Antibody Fv designs against rubredoxin

Rubredoxin is a small electron-transfer protein that holds an iron atom with four cysteines. The site here covers its cysteine-bearing loops, a short adjoining strand and a neighbouring acidic loop.

Target sequence: MLKTSGADLFSERSKPRGVLLKKWRCTVCGYIYDPEKGDPDGGIKPGTPFESIPDDWVCPACGASKDMFEEIIE

Starting Fv: VH: EVQLVESGGGLVQPGGSLRLSCAASGFTSSNLNMHWVRQAPGKGLEWVAYIFSYQNITSYADSVKGRFTISADTSKNTAYLQMNSLRAEDTAVYYCARNAYSLGYFIAYWGQGTLVTVSS VL: DIQMTQSPSSLSASVGDRVTITCRASQSIKNYLAWYQQKPGKAPKLLIYSASKLQSGVPSRFSGSRSGTDFTLTISSLQPEDFATYYCQQRYGGTFTFGQGTKVEIK

The predicted pose of the binder on its target:
């Protein structure tokens, strides 16, 4: 694979087997998006990778846009 | 249906303390996403504080940092504002308010307000 | 802190007039702005969210627009029930700052 698109491995498909879904932190308020819990109140089911969340979703805590989140390594 | 009811306002001397309560009902979420917004007599709206109860995330206006503490008891569907070291400029009607995800996460629900008067 | 500068602070207008109220943000806040109406003795009421989207039950004579950091609330034909104070509010960056308000009075 020559291209390094950050979303290619997770696009349109169910999550890959054996891949741990990563947590993400809102850089504004510190809210942790946990894929295993989702955000059911905001219409995001448990098991949803962050990359699959619609771009109009906002931080449930402070309302910051999705682009203000950073991936938690480890 | 949905309802927010403030209580706990009253007259207090400068330097004193007061705790406001906001009882929420009719919302489907167990998380309390609550704001306090105040309005001094004849003045505009001033945002005071916010809590996201699920992860205990809070935010405060600079004018109240270190003096006010927002908290929540989800078992009672109630948010609180503990106000310490009160000053005359804290005199206001205090509204509790809640944002709505379906409305761009803007404040959409307001209580009736409770008056706090800080005076000698 | 993001500051919201609202103008004018007050205006007088007649029923049927077109009214324009502006807010300027001290930095980009994208479309994360709402407009509220408040009548004396009442809690504020949401009119416009996300800069331009009309809240359910709000008359179509109300509209909102954005140009960069400038936001405009327009009432196309003022009605007697529209005499009130109007506030903009930003929610970008984890704070919820209001403008100073615009009182709309009957001429």
């Amino acid at each position: 694979m020559l291209k390094t698109s950050g979303a290619d491995l997770f696009s349109e498909r169910s999550k890959p087997r054996g891949v741990l879904l990563k947590k993400w932190r809102c850089t504004v308020c510190g809210y942790i998006y946990d894929p295993e819990k989702g955000d059911p109140d905001g219409g995001i089911k448990p098991g949803t990778p962050f990359e699959s969340i619609p771009d109009d979703w906002v931080c449930p805590a402070c309302g910051a846009s999705k682009d203000m989140f950073e991936e938690i390594i480890e | 249906e949905v309802q927010l009811v403030e209580s706990g306002g009253g007259l207090v001397q400068p330097g004193g303390s007061l705790r406001l309560s906001c009882a929420a009902s009719g919302f489907t979420s167990s998380n309390l996403n609550m704001h306090w917004v105040r309005q001094a007599p004849g003045k505009g709206l001033e945002w005071v504080a916010y809590i996201f109860s699920y992860q205990n995330i809070t935010s405060y206006a600079d004018s109240v940092k270190g003096r006010f503490t927002i908290s929540a008891d989800t078992s009672k569907n109630t948010a609180y504002l503990q106000m310490n070291s009160l000053r005359a400029e804290d005199t206001a009607v205090y509204y509790c308010a809640r944002n709505a995800y379906s409305l761009g996460y803007f404040i959409a629900y307001w209580g009736q307000g409770t008056l706090v008067t800080v005076s000698s | 802190d993001i500051q919201m500068t609202q103008s004018p602070s007050s205006l007088s207008a007649s029923v049927g007039d077109r009214v324009t109220i502006t807010c300027r943000a001290s930095q980009s806040i994208k479309n994360y702005l709402a407009w509220y109406q408040q009548k004396p003795g009442k809690a504020p009421k949401l009119l416009i969210y996300s800069a331009s989207k009309l809240q359910s039950g709000v008359p179509s004579r109300f509209s909102g627009s954005r140009s960069g950091t400038d936001f405009t609330l327009t009432i196309s034909s003022l009605q007697p029930e529209d005499f009130a104070t109007y506030y903009c509010q930003q929610r970008y960056g984890g704070t919820f700052t209001f403008g100073q308000g615009t009182k709309v009075e009957i001429k």

Binder residues carry HC or LC for the heavy or light chain, and unprefixed residues are the target's. Numbering is sequential along each chain. At the start, CDR-H2 lies against Tyr31, Pro60 and Ala61, CDR-H3 reaches Val58, and the light chain covers the stretch from Gly63 to Met68. All structures and outcomes here are computed, not measured. Each design is built from the best so far, called the working design.

1. HC Phe52Val/Tyr105Trp changes two aromatics, the first resting on Tyr31, Pro60 and Ala61, the second on Val58 and Pro60. The variant is predicted to be a much poorer binder than the starting Fv, which remains the working design. No reliable pose emerges. Valine may be too small to cover the surface, or tryptophan too large for its space, but there are no contacts to judge by.

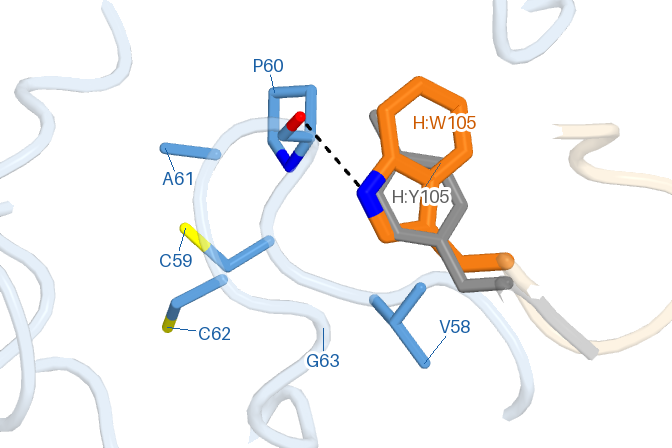
HC Tyr105Trp beside target Val58 to Gly63, with the old side chain gray, the new one orange and the target residues blue. Throughout, dashed lines are the polar contacts of just the one model drawn; the discussion ignores those that don't recur across predictions.

2. HC Phe52Tyr with LC Gly94Leu alters the ring on Tyr31, Pro60 and Ala61, and a glycine that only grazes Val28 and Cys62. Calculations indicate that the pair favors complex formation, and it becomes the working design. The tyrosine keeps the same partners and LC Leu94 settles against Cys29 and Cys62, although HC Tyr101 loses its packing on Gly42 and LC Tyr92 on Met68. Covering the cysteines with a nonpolar side chain is a plausible gain, but either replacement could contribute.

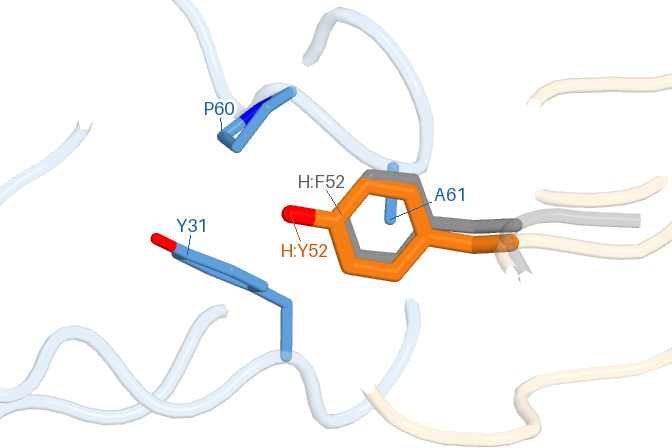
HC Phe52Tyr with target Tyr31, Pro60 and Ala61.

3. HC Leu32Ile/Met34Ile with LC Tyr32Gln changes two CDR-H1 residues without lasting target contacts and a tyrosine that now just brushes Gly63, Ala64 and Ser65. The computed effect on binding is positive, and all three replacements are carried forward. LC Gln32 lies against Gly63, LC Arg91 gains a hydrogen bond to the Pro60 backbone, and LC Tyr92 reaches Ala64. The slimmer glutamine may let CDR-L3 seat better, though the isoleucines could also help indirectly.

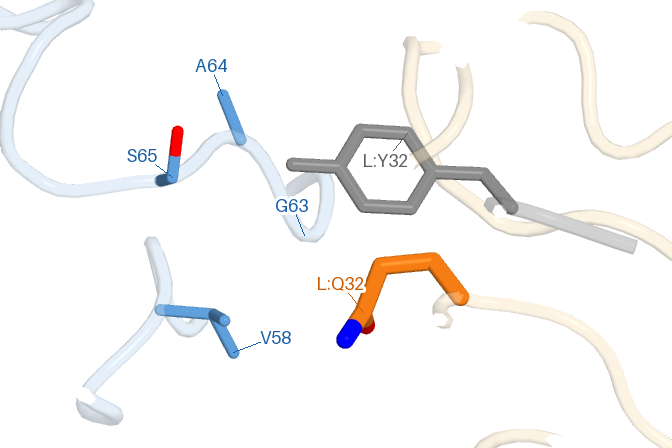
LC Tyr32Gln with target Val58, Gly63, Ala64 and Ser65.

4. HC Tyr54Asp/Asn56Gly/Thr58Ile changes CDR-H2 positions whose only contact is a faint one from HC Tyr54 to Asp41. This variant is modelled as a weaker binder and is set aside. None of the new residues engages the target, though HC Ile57 picks up Cys29. An aspartate near Asp41 may be repelled, and glycine may loosen the loop.

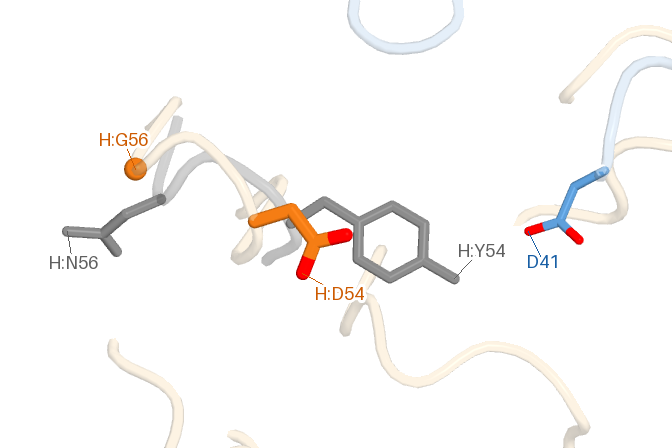
HC Tyr54Asp/Asn56Gly with target Asp41.

5. HC Tyr54Arg/Ile57Glu with LC Arg91Leu replaces the tyrosine near Asp41, the isoleucine on Tyr31 and the arginine bonded to the Pro60 backbone. Calculations indicate that this strongly disfavors complex formation, so the working design stands. The complex cannot be placed with confidence. Possible costs are a charge against the Tyr31 ring and a leucine side chain that cannot donate a hydrogen bond.

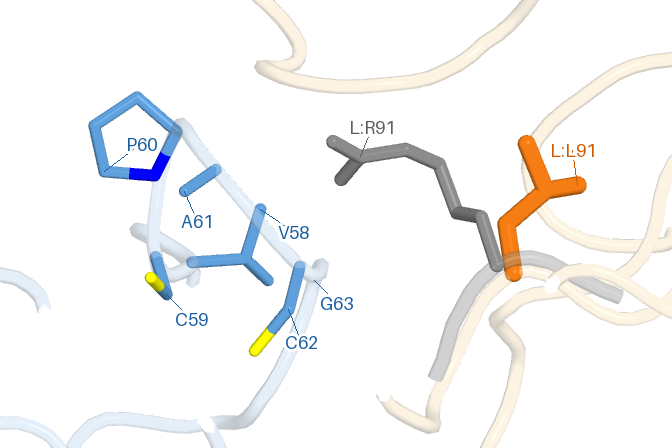
LC Arg91Leu, laid onto the earlier design's pose, with target Val58 to Gly63.

6. LC Arg91Thr/Tyr92Ile exchanges the arginine bonded to Pro60 and the tyrosine lying over Gly63 and Ala64. Against the working design, the computed outcome is negative. Both new residues merely skim the loop around Cys62, and LC Gln32 leaves Gly63. Gains elsewhere, including a salt bridge from LC Lys30 to Asp67, do not compensate. Short, branched side chains probably lack the reach for this stretch of backbone.

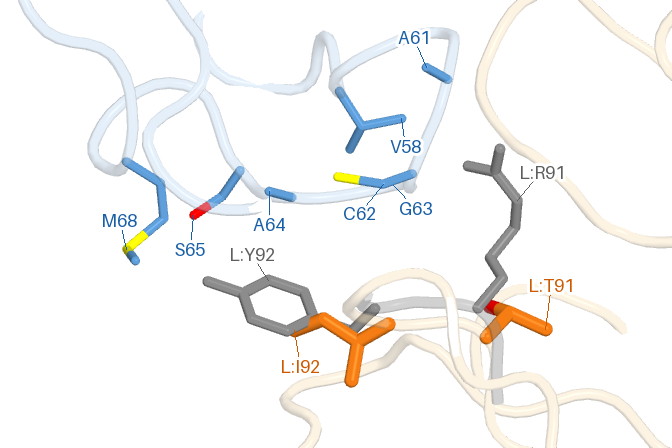
LC Arg91Thr/Tyr92Ile with target Val58, Ala61 to Ser65, and Met68.

7. HC Gln55Val with LC Gly93Met involves two residues that bond to target backbone: the glutamine to Ile32, while also resting on Tyr31 and Ile32, and the glycine to Cys62 through its own main chain. The variant is predicted to be a severely compromised binder and is dropped. With no trustworthy pose, the cause is uncertain. Valine cannot make the glutamine's hydrogen bond, and methionine may crowd a close backbone approach.

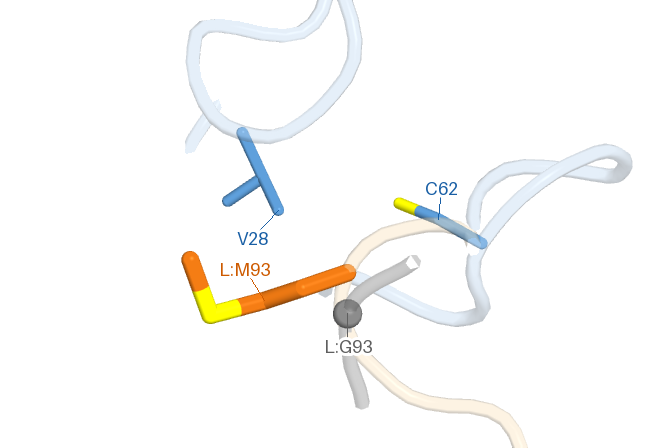
LC Gly93Met with target Val28 and Cys62.

8. HC Gln55Tyr/Tyr101Lys with LC Arg91Met changes the glutamine on Tyr31 and Ile32, the tyrosine against Asp41 and the arginine bonded to Pro60. By calculation, complex formation is heavily disfavored. HC Tyr55 trades Ile32 for Pro60 and hydrogen bonds to Asp39 and the Gly38 backbone, HC Lys101 stays on Asp41, and LC Met91 makes little contact. Meanwhile HC Tyr50 loses its bond to Ala61, and HC Tyr52 comes off Tyr31 and Ala61. The new polar contacts seem to come at the expense of the central ones.

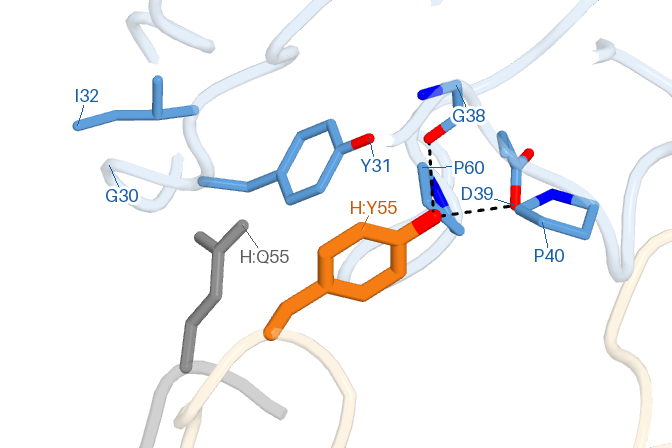
HC Gln55Tyr with target Tyr31, Ile32, Gly38, Asp39 and Pro60.

9. LC Tyr92Phe/Leu94Ile takes the hydroxyl from the ring over Gly63 and Ala64 and moves the branch in the side chain on Cys29 and Cys62. Computed binding falls below that of the working design. LC Phe92 makes only glancing contacts, LC Ile94 keeps Cys29 alone, and the LC Gly93 bond to Cys62 disappears. LC Arg91 and LC Phe96 find new contacts, yet the loop's fit appears sensitive even to conservative replacements.

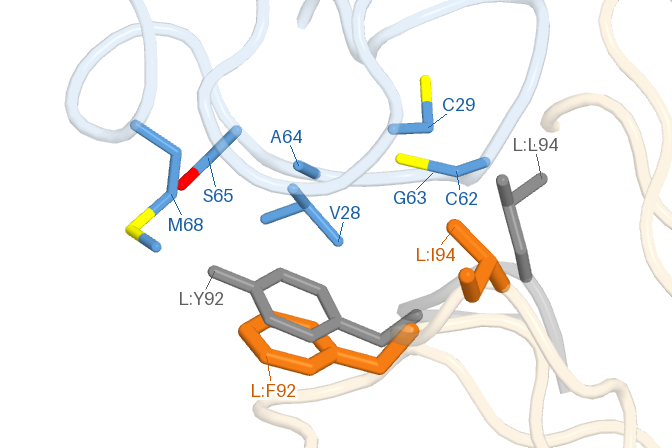
LC Tyr92Phe/Leu94Ile with target Val28, Cys29 and Cys62 to Ser65.

10. HC Tyr52Phe with LC Leu94Gly restores the starting residues at the position on Tyr31, Pro60 and Ala61 and the one on Cys29 and Cys62. The variant behaves as a poorer binder in the prediction, so both earlier replacements stay. Phenylalanine keeps the ring's partners, whereas glycine gives up the cysteine packing and LC Gly93 loses its bond to Cys62. This suggests that the leucine steadies its neighbour, though the effect of the missing hydroxyl cannot be separated.

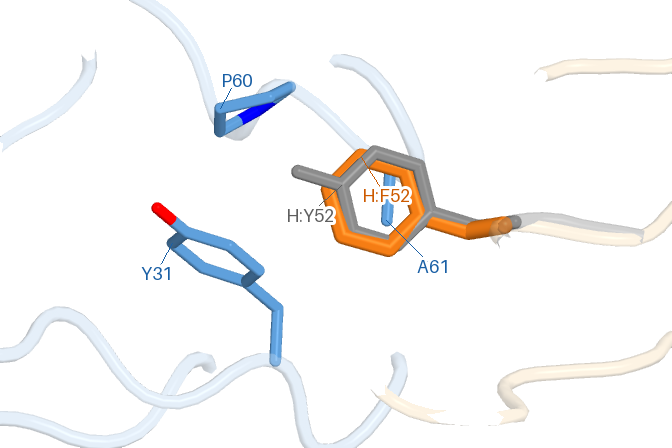
HC Tyr52Phe with target Tyr31, Pro60 and Ala61.

11. HC Tyr52Phe with LC Gln32Tyr changes the same ring on Tyr31, Pro60 and Ala61, along with the glutamine on Gly63. Calculations indicate that this disfavors the complex. LC Tyr32 bonds to the Ser65 backbone, LC Arg91 switches from Pro60 to Cys62 and Gly63, LC Tyr92 leaves Ala64, and the LC Gly93 bond is lost. Since HC Phe52 keeps its contacts, the bulkier LC residue may be what disturbs CDR-L3.

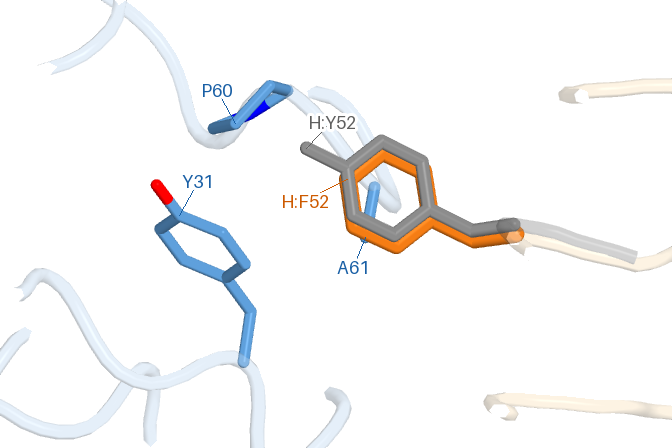
HC Tyr52Phe beside target Tyr31, Pro60 and Ala61.

12. HC Tyr50Val with LC Tyr92Leu replaces one tyrosine that touches Ala61 and bonds to its backbone, and another covering Gly63 and Ala64. The computed outcome is strongly negative for binding. HC Val50 falls short of the target and LC Leu92 retains only Gly63. HC Tyr52 also loses Pro60, and HC Ser29 its bond to Asp41. The two tyrosines probably help hold the Fv in register along the target loop.

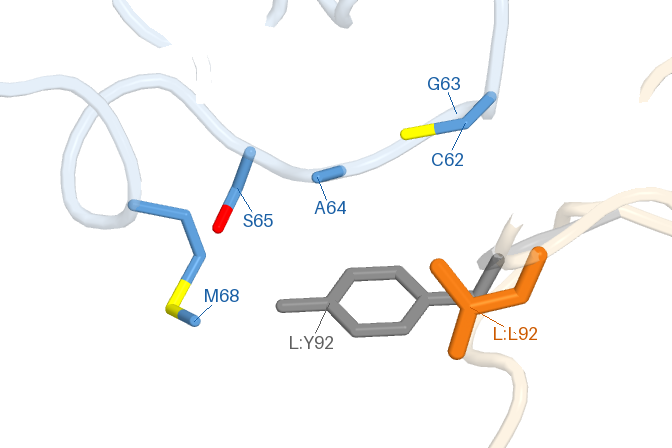
LC Tyr92Leu with target Cys62 to Ser65 and Met68.

13. LC Leu94Met/Phe96Met changes the leucine on Cys29 and Cys62 and a phenylalanine at the margin of Ala61 and Cys62. The variant is expected to bind less well than the working design. LC Met94 shifts to Val28 and Cys29, LC Met96 remains marginal, and LC Gln32 loses Gly63. Despite new hydrogen bonds elsewhere, flexible methionines may shape this surface less well than the residues they replace.

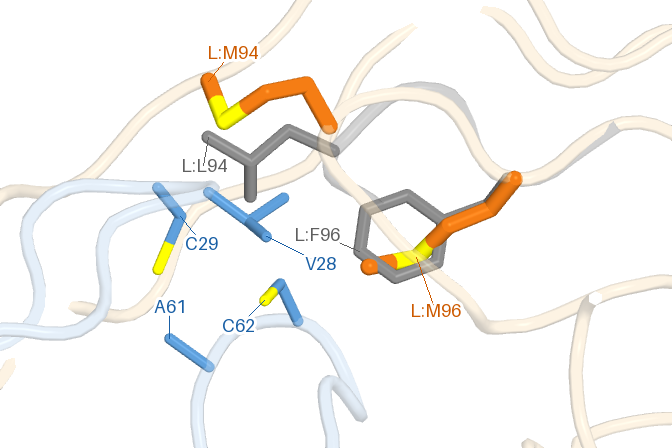
LC Leu94Met/Phe96Met with target Val28, Cys29, Ala61 and Cys62.

14. LC Tyr92Phe/Leu94Glu/Phe96Leu alters the ring over Gly63 and Ala64, the leucine on the cysteines and the ring grazing Ala61 and Cys62. Complex formation is calculated to be less favorable. The new residues touch the target faintly or not at all, and both the LC Arg91 and LC Gly93 bonds go, although LC Lys30 pairs with Asp67. A carboxylate is probably a poor neighbour for the cysteine sulfurs.

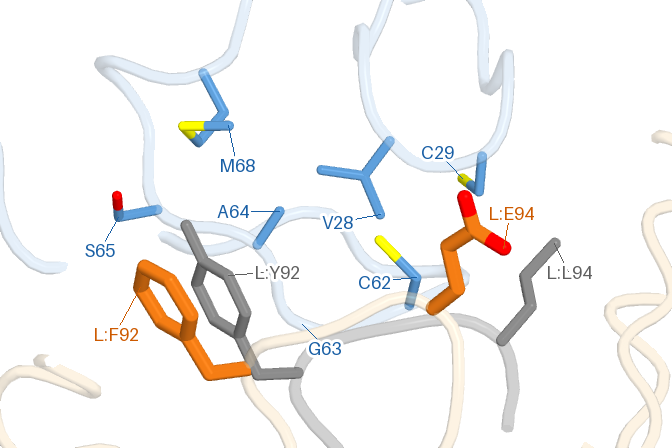
LC Tyr92Phe/Leu94Glu with target Val28, Cys29 and Cys62 to Ser65.

15. HC Tyr52Trp/Ile57Val with LC Gly93Glu changes the ring on Tyr31, Pro60 and Ala61, the isoleucine on Tyr31 and the glycine bonded to Cys62. Computed binding drops far below that of the working design. Tryptophan keeps the ring's partners, and LC Glu93 keeps the backbone bond while adding Val28. However, HC Val57 loses contact, HC Tyr50 loses both its bond and its packing at Ala61, and HC Tyr105 leaves Val58. The larger indole may be displacing its neighbours.

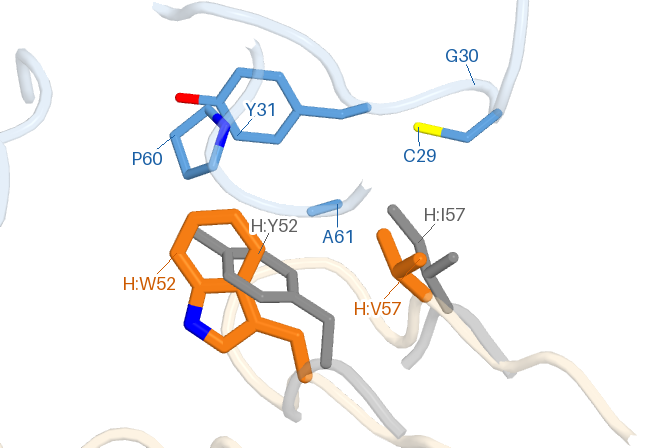
HC Tyr52Trp/Ile57Val with target Cys29 to Tyr31, Pro60 and Ala61.

16. HC Ile34Met with LC Gln32Glu/Leu94Gly changes a residue without steady target contact, the glutamine on Gly63 and the leucine on Cys29 and Cys62. The variant is modelled as a weaker binder. LC Glu32 moves to Val58, and LC Gly94 hardly reaches the target. As in design 10, the LC Gly93 bond vanishes along with the leucine, which supports a bracing role for that side chain.

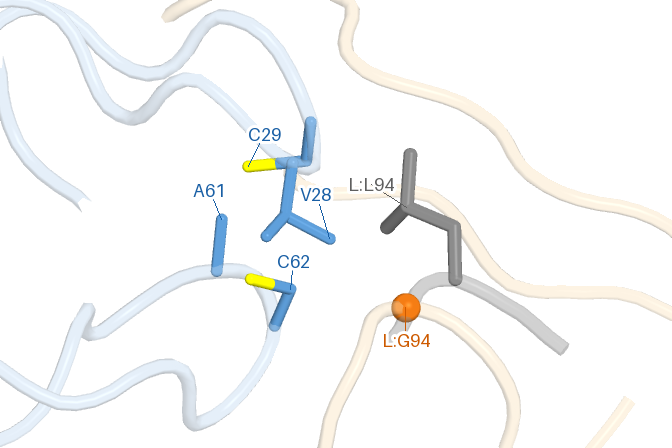
LC Leu94Gly with target Val28, Cys29, Ala61 and Cys62.

17. HC Ile57Phe with LC Arg91Phe/Gly93Lys replaces the isoleucine on Tyr31 and the residues bonded to the Pro60 and Cys62 backbone. Calculations indicate that this greatly disfavors complex formation. No dependable pose is available to explain it. Added bulk at close-fitting positions and the loss of the arginine's hydrogen-bond donors are reasonable suspects.

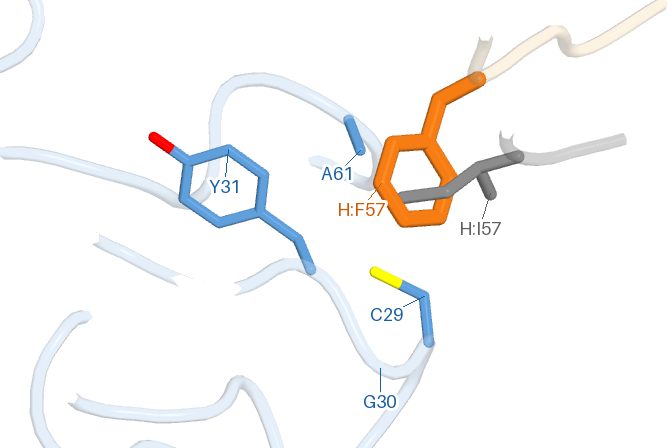
HC Ile57Phe with target Cys29, Gly30, Tyr31 and Ala61.

18. HC Asn33Gly with LC Gln32Arg changes an asparagine lightly touching Pro60 and the glutamine on Gly63. The computed outcome is negative for binding, and the working design is retained. HC Gly33 has no lasting contact, while LC Arg32 still meets Gly63. LC Arg91 moves from Pro60 to Cys62, and LC Lys30 gains the Asp67 salt bridge. A second arginine nearby may push LC Arg91 out of position.

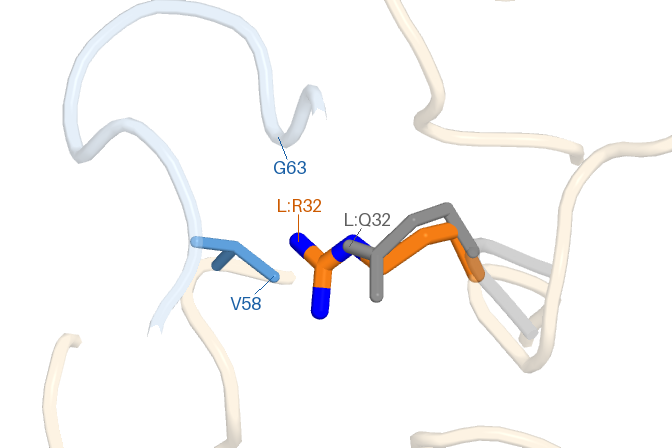
LC Gln32Arg with target Val58 and Gly63.

The best overall is design 3, which carries HC Leu32Ile/Met34Ile/Phe52Tyr and LC Tyr32Gln/Gly94Leu. It is predicted to bind far better than the starting Fv, and its interface is modelled with confidence.

Final Fv: VH: EVQLVESGGGLVQPGGSLRLSCAASGFTSSNINIHWVRQAPGKGLEWVAYIYSYQNITSYADSVKGRFTISADTSKNTAYLQMNSLRAEDTAVYYCARNAYSLGYFIAYWGQGTLVTVSS VL: DIQMTQSPSSLSASVGDRVTITCRASQSIKNQLAWYQQKPGKAPKLLIYSASKLQSGVPSRFSGSRSGTDFTLTISSLQPEDFATYYCQQRYGLTFTFGQGTKVEIK

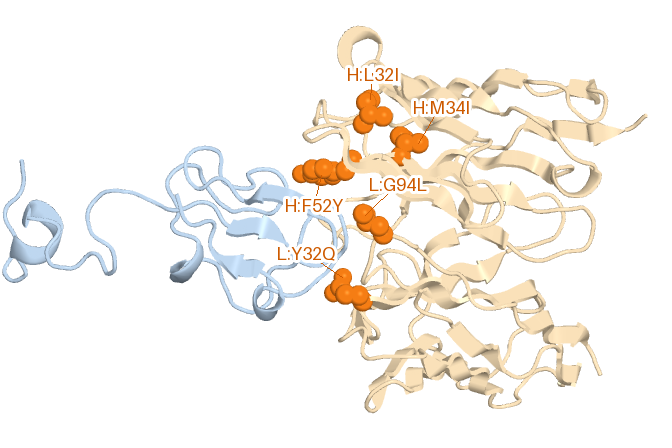
The whole final complex, with the target pale blue, the binder pale orange and the side chains that differ from the start as orange spheres.

The predictions favor a binder that hydrogen-bonds to the exposed backbone of Pro60, Ala61 and Cys62 and covers the nonpolar surface around it. Every design changes several residues, so preferences at single positions are inferences.

On the heavy chain, they favor HC Tyr50 reaching the Ala61 backbone, a tyrosine-sized ring at HC 52 over Tyr31, Pro60 and Ala61, and the HC Gln55 amide at the Ile32 backbone. HC Ile57 on Tyr31 and HC Tyr105 on Val58 and Pro60 complete the packing. At the acidic edge, HC Tyr105 also bonds to Asp39, while HC Ser29 and HC Tyr101 meet Asp41.

On the light chain, they favor a neutral, moderately sized LC Gln32 at Gly63, the long donor LC Arg91 at Pro60, and LC Tyr92 across Gly63 and Ala64. LC Gly93 bonds main chain to main chain with Cys62, and the nonpolar LC Leu94 covers Cys29 and Cys62.

They argue against trading the central aromatics for small aliphatic residues, adding bulk or charge around Tyr31 and the cysteines, and removing the side chains that reach target backbone. New peripheral hydrogen bonds or a salt bridge to Asp67 do not rescue predicted binding when those central contacts are disturbed.